# A minibinder against ribosomal protein uS11

The target was small ribosomal subunit protein uS11 from Leptospira interrogans serogroup Icterohaemorrhagiae serovar Lai.

Target sequence: MADDKKSVKKEKKVKKKEKKIVPRGKVYITASFNNTIVTITDMAGNTISWSTSGAMGFRGSKKSTPYAAQIAAGNAAEKAMDSAGLQEVDVMVSGPGIGRESAIRSLVARGLNIKMIKDVTPLPHNGCRPRKRRRV

Starting minibinder: SPENDVRKLAEELMRKYADDEDAYDVVYLFAVAMLSIPGYKPKQIEVIKEMLREMAKNGSENVKEAVEILLEFLEKLKRKYQ

Every structure and binding outcome described here was predicted by computation rather than measured.

## The flanking helices

The first candidate changed binder Gln44, which grazed target Thr39 and Thr47 from helix 3, to Thr. It was predicted to be tolerated, with no real gain, and the parent sequence stayed. The shorter side chain still brushed Thr47, suggesting that little depended on glutamine's reach.

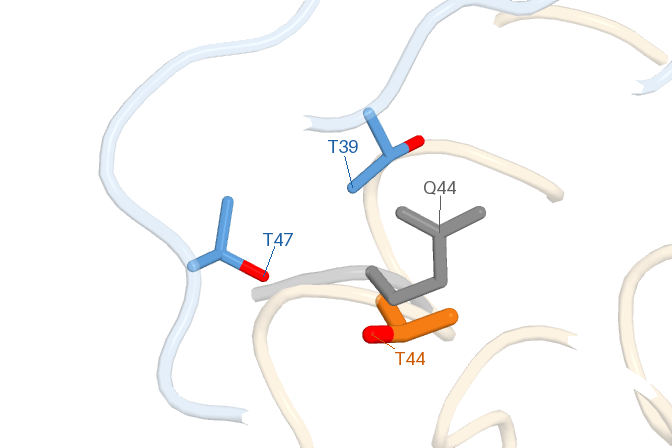
Gln44 to Thr near target Thr39 and Thr47, with the old side chain gray, the new one orange and target residues blue. In every panel, a dashed line is a polar contact in that particular model; the description keeps to bonds found in a majority of the models.

Binder Met14, in helix 1, lay lightly against target Leu123 and Pro124. Mutating it to Tyr was computed to be unfavorable. The ring only grazed target Cys128, while binder Arg7 lost its hydrogen bond to the target's Pro122 backbone and binder Tyr24 and Tyr28 came off target His125. The added bulk may have shifted the binder along this loop.

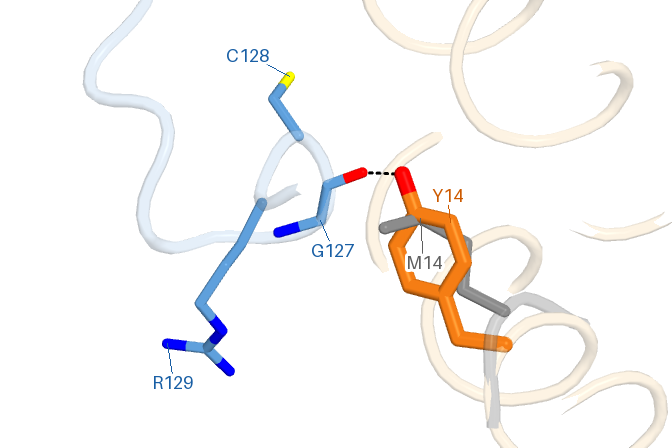
Met14 to Tyr near target Gly127, Cys128 and Arg129, with the old binder laid onto the new pose.

Binder Glu54 to Tyr replaced a helix 3 residue that just reached target Ala55. The candidate underperformed badly in silico and could not be placed reliably on the target. So faint an original contact does not explain the loss.

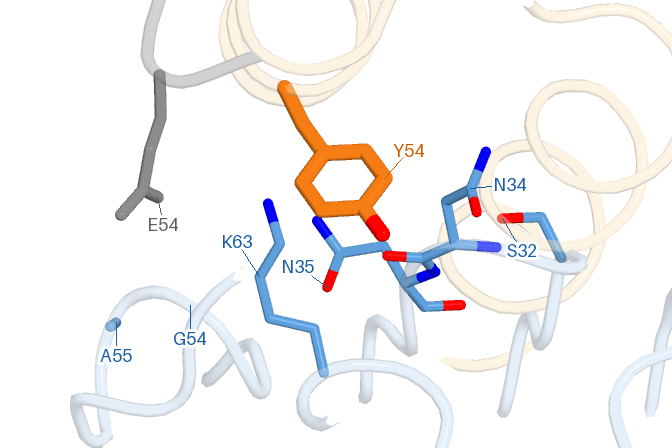
Glu54 to Tyr, overlaid on the earlier pose near target Asn35, Gly54 and Ala55.

## The Ser32 and Pro122 loops and the strands beside them

One candidate combined binder Arg7 to Met, Asp25 to Phe and Glu54 to Lys. Besides the Arg7 and Glu54 contacts just described, this involved Asp25 in helix 2, which hydrogen-bonded to target Ser32 and the backbone of Phe33 and Asn34. The combination was predicted to be severely damaging, with no dependable pose. Phenylalanine cannot make those bonds, though the blame could not be assigned to one mutation.

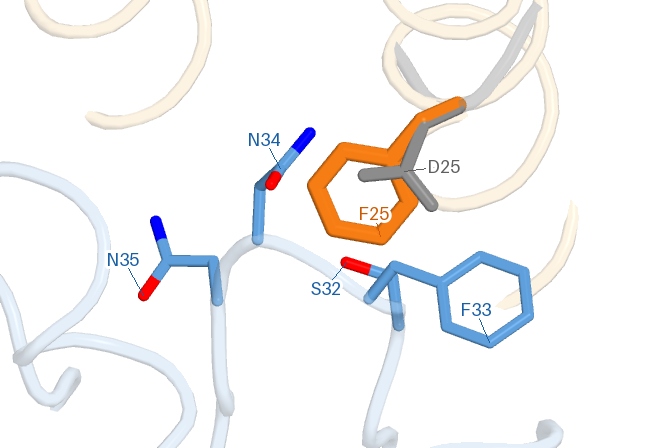
Asp25 to Phe, overlaid on the earlier pose beside target Ser32, Phe33, Asn34 and Asn35.

Next came binder Arg7 to Phe, Ile37 to Tyr and Lys43 to Phe. Arg7 had bonded to target Pro122, the loop residue Ile37 had rested on target Tyr28, Thr39, Thr41 and Gly45, and Lys43 had skimmed target Thr47. The set was expected to reduce affinity. Tyr37 kept the first two partners and hydrogen-bonded to Thr39, and Phe43 packed against Thr47. However, Phe7 found no stable partner and the packing on target His125 disappeared, losses that perhaps outweighed the gains.

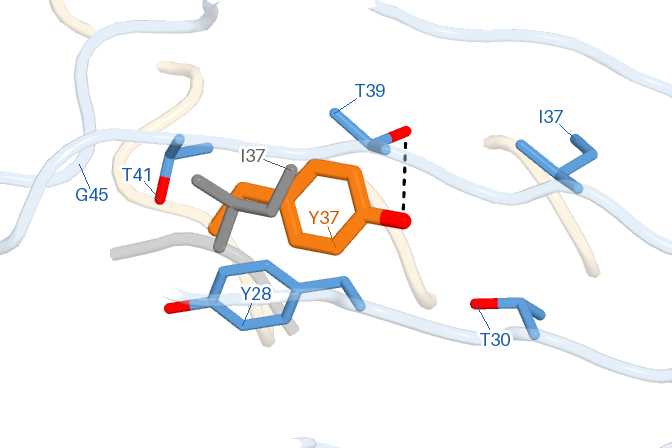
Ile37 to Tyr among target Tyr28, Thr39, Thr41 and Gly45.

Binder Leu35, in helix 2, sat against target Pro122 and Leu123. Changing it to Tyr was computed to be strongly unfavorable, and the binder's position became uncertain. This nonpolar patch may have had no room for a long ring ending in a hydroxyl.

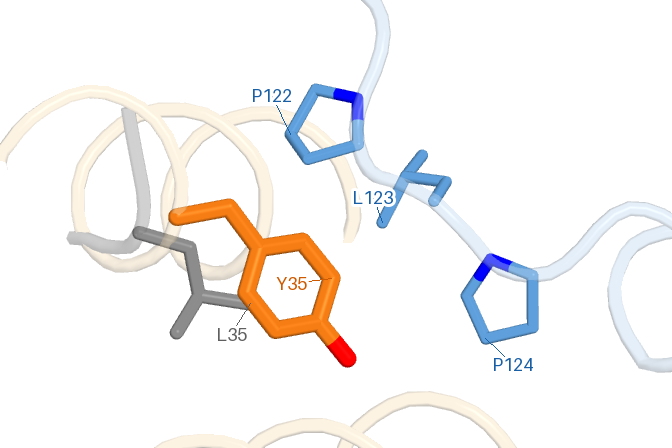
Leu35 to Tyr beside target Pro122, Leu123 and Pro124.

Binder Tyr28, also in helix 2, covered target Gly95, Pro96 and His125. With Gln in its place, the candidate underperformed in silico and gave no trustworthy complex. Aromatic rings stack well on proline, and a flexible amide probably could not supply that flat surface.

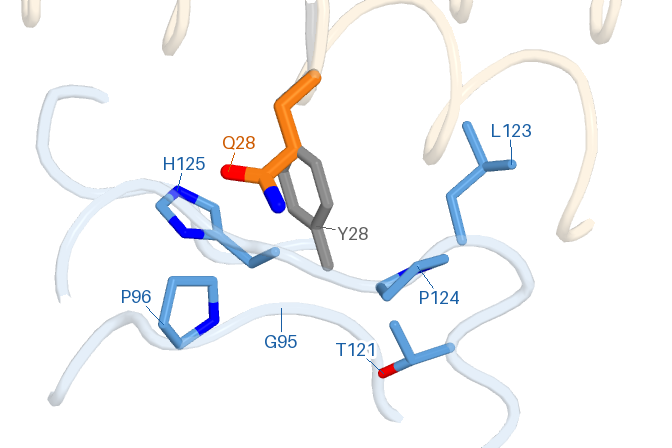
Tyr28 to Gln, overlaid on the earlier pose near target Gly95, Pro96 and His125.

## Helix 2 around target Asn34

Binder Asp22 made only glancing contact with target Asn34. Asp22 to His was predicted to be tolerated, without displacing the parent sequence. Histidine touched Asn34 just as lightly, so the negative charge seemed dispensable.

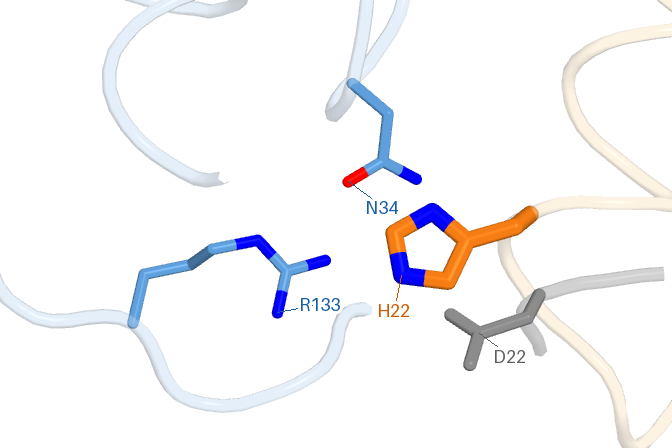
Asp22 to His near target Asn34 and Arg133.

Binder Asp22 to Glu lengthened the same side chain beside Asn34 while keeping its charge. This was computed to be neutral and was not retained. The contact stayed marginal, as would suit a rim position, and new hydrogen bonds from binder Lys41 and Glu54 to the target backbone brought no net benefit.

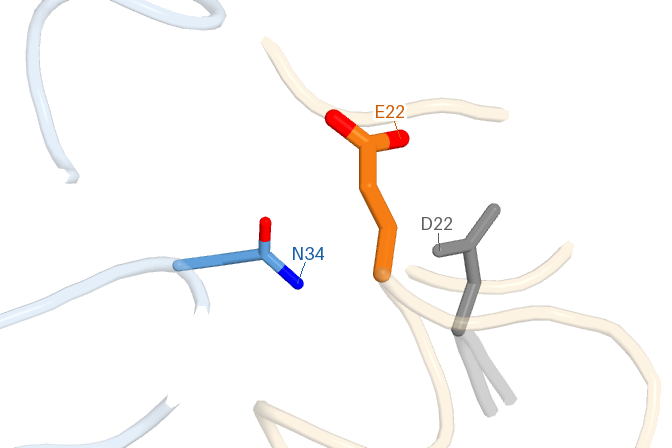
Asp22 to Glu beside target Asn34.

Binder Asp25, with its bonds to target Ser32, Phe33 and Asn34, was then mutated alone to Tyr. This was expected to reduce affinity sharply, and no convincing pose emerged. A compact carboxylate can accept several hydrogen bonds from a tight turn, an arrangement that a bulky ring is unlikely to reproduce.

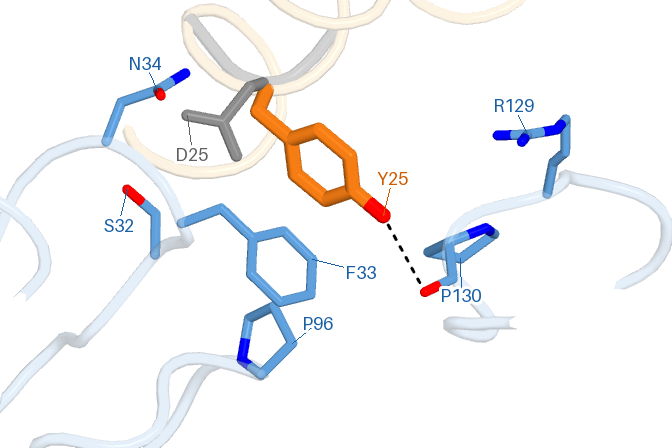
Asp25 to Tyr near target Ser32, Phe33 and Asn34.

## The middle of helix 2

Binder Leu29 to Met was paired with Val32 to Gly. The leucine had lain across target Thr30, Ser32, Asn35 and Ile37, and the valine against target Thr30 and Pro122. The pair was predicted to be advantageous and became the parent sequence. Met29 kept all four partners and added target Thr36, whereas Gly32 retained only faint contact. Binder Asp25 gained a hydrogen bond to target Asn35, and binder Met55 packed against the same residue. A flexible methionine beside a smaller neighbor may have let the helix settle better, but neither mutation was tested alone.

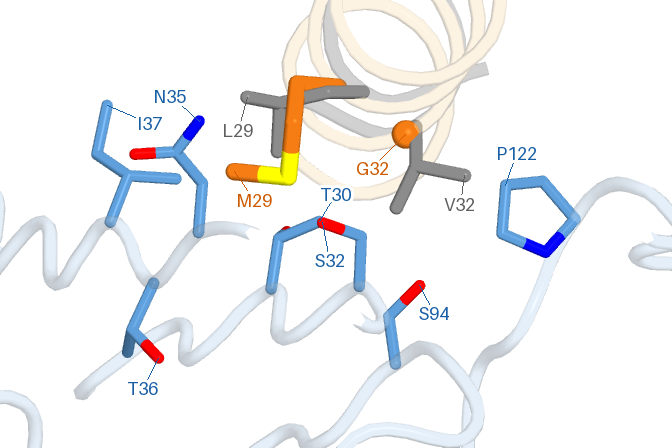
Leu29 to Met and Val32 to Gly over target Thr30, Ser32, Asn35, Thr36, Ile37 and Pro122.

Binder Asp25, now bonded to target Ser32, Asn35 and the Asn34 backbone, was changed to Asn. Despite the similar shape, the mutation was computed to be unfavorable. Asn25 merely brushed target Ser32, Phe33 and Asn34, and binder Met55 lost its packing on Asn35. The site apparently needed the carboxylate, with its charge and two accepting oxygens.

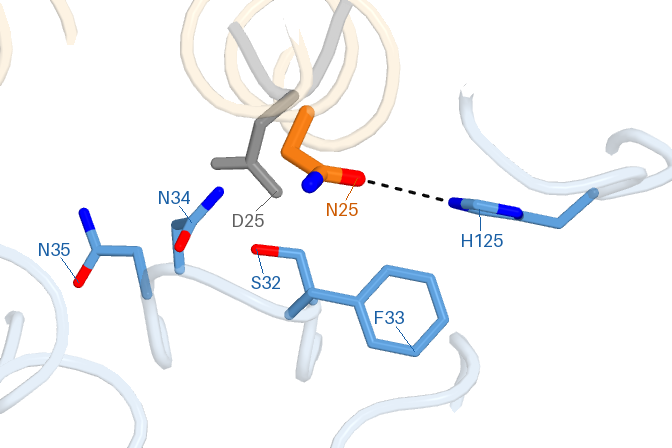
Asp25 to Asn beside target Ser32, Phe33, Asn34 and Asn35.

Another candidate carried binder Met29 to Lys, Ala31 to Tyr and Leu35 to Ile. Met29 had spanned the target surface from Thr30 to Ile37, while Ala31 had grazed target Pro122 and Leu123 and Leu35 had packed on both. The trio was predicted to be highly damaging and left the docking unresolved. A buried charge, a crowded ring or altered branching could each have contributed.

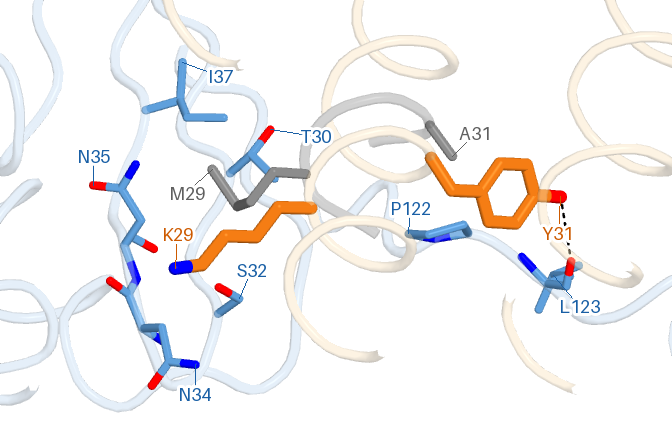
Met29 to Lys and Ala31 to Tyr near target Thr30, Ser32, Ile37, Pro122 and Leu123.

Binder Ala33, which scarcely reached target Thr30, was mutated to Leu. This candidate outperformed the parent sequence in silico and replaced it. Leu33 packed on target Thr30 and Ile37, and binder Met29, Val47 and Met51 gained contacts with target Ala31, Thr47 and Thr39, respectively. Leucine probably filled a gap over the strands, offsetting losses that included the bond from binder Asp25 to target Asn35.

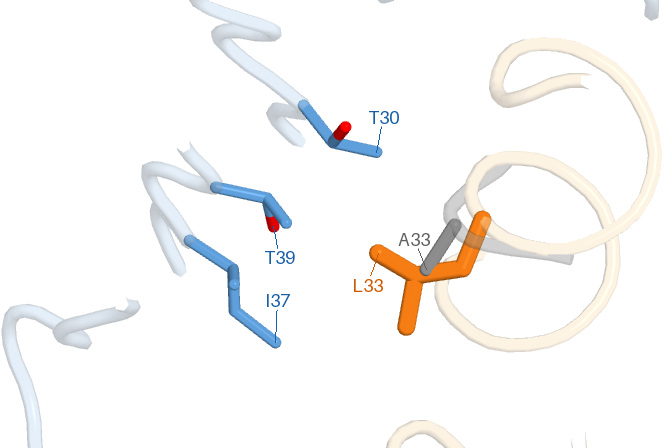
Ala33 to Leu over target Thr30, Ile37 and Thr39.

Binder Tyr28 to Pro was then combined with Met55 to Ser. The tyrosine had packed on target Ser32, Pro96, Leu123 and His125, and the methionine had lightly touched target Asn35 and Ile37. The pair was expected to reduce affinity greatly. Ser55 kept the faint contacts, but Pro28 held only Ser32 and Pro96, and binder Met29 lost target Thr30, Ala31 and Ser32. Proline may have distorted helix 2 as well as removing the ring, although its effect was not isolated.

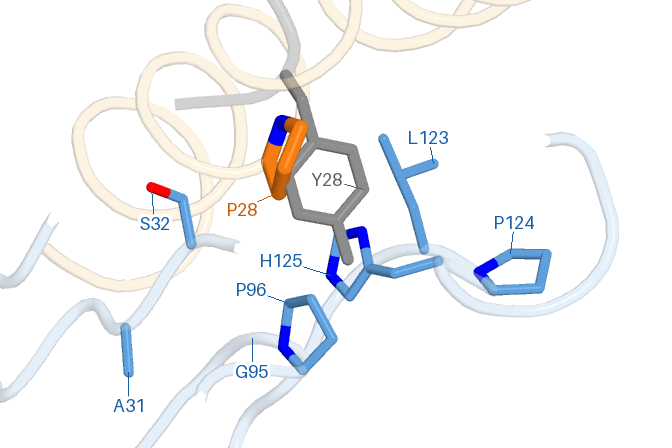
Tyr28 to Pro near target Ser32, Pro96, Leu123 and His125.

## The edges of the interface

Binder Arg7 to Trp, Met14 to Tyr and Lys41 to Ser were introduced together. Arg7 and Lys41 had hydrogen-bonded to the backbone of target Pro122 and Ala44, respectively, while Met14 no longer had a consistent partner. The set was expected to enhance affinity and became the parent sequence. Trp7 lay across target Pro122, Leu123 and Pro124, although binder Ala31 and Leu35 stopped packing on Leu123. Neither Tyr14 nor Ser41 made lasting contact. The broad indole on a proline-rich loop was the likeliest source of the gain, particularly as Tyr14 alone had been unfavorable earlier, but this remained an inference.

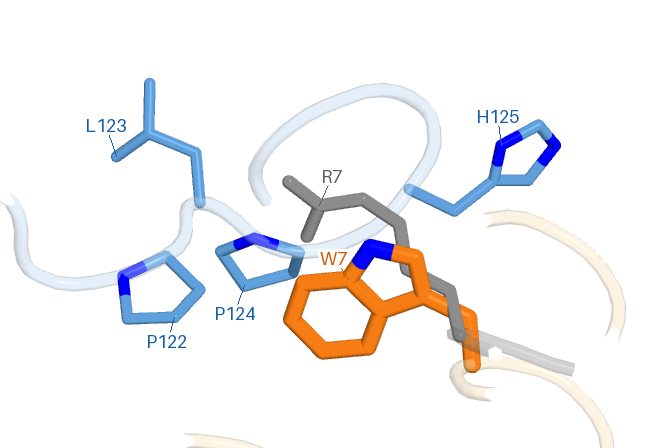
Arg7 to Trp along target Pro122, Leu123, Pro124 and His125.

Binder Ala31 to Gly was combined with Glu54 to Leu and Met55 to Gln. Ala31 had grazed target Pro122, Glu54 had packed on target Ala55 and bonded to its backbone, and Met55 had rested on target Ile37. The result was computed to be markedly unfavorable. Leu54 packed on target Trp50 and Ala55 but could not make the hydrogen bond, Gln55 only skimmed target Asn35, and Gly31 lost contact. Binder Asp25 and Met29 also shed interactions, suggesting a disturbance that reached the center.

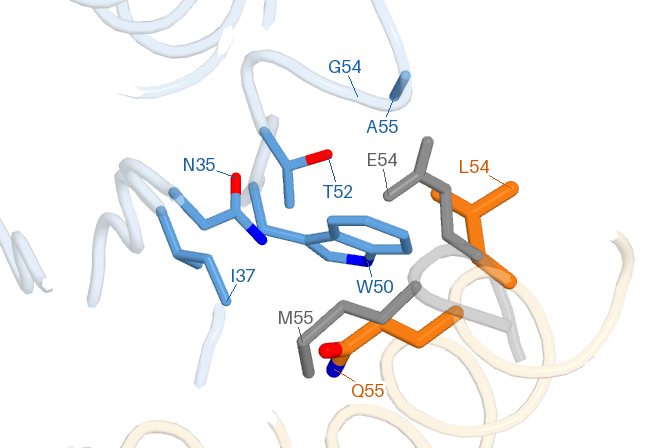
Glu54 to Leu and Met55 to Gln near target Asn35, Ile37, Trp50 and Ala55.

## What uS11 wants from a binder

The best design carried Arg7 to Trp, Met14 to Tyr, Leu29 to Met, Val32 to Gly, Ala33 to Leu and Lys41 to Ser. It far outperformed the starting binder in silico, and its interface was predicted with confidence.

Final sequence: SPENDVWKLAEELYRKYADDEDAYDVVYMFAGLMLSIPGYSPKQIEVIKEMLREMAKNGSENVKEAVEILLEFLEKLKRKYQ

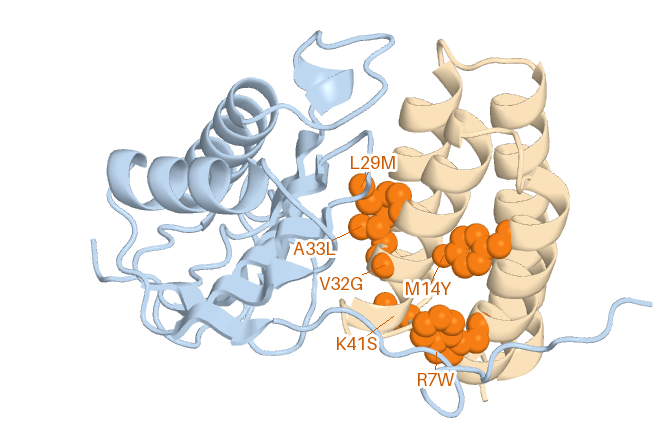
The final complex, with the target pale blue, the binder pale orange and side chains that differ from the start shown as orange spheres.

The predictions favored an interface built on binder helix 2. There, Asp25 supplied a carboxylate for the target's Ser32 to Asn34 turn, and Tyr28 an aromatic face for target Pro96. Nonpolar Met29 and Leu33 covered target Thr30 and Ile37, with glycine accommodated at binder position 32. The target's Pro122 loop suited binder Leu35 and probably Trp7. In helix 3, binder Met51 and Met55 added nonpolar packing on target Ile37, and Glu54 bonded to the target's Ala55 backbone. Binder positions 22 and 44 accepted the polar alternatives tried.

The predictions argued against replacing binder Asp25, even with Asn, removing the ring at position 28, or putting Tyr at 35 or 54. Every candidate that replaced Glu54 fared much worse. Lys at 29, Pro at 28 and changes to Ala31 also deserve caution, though they appeared only in combination with other mutations.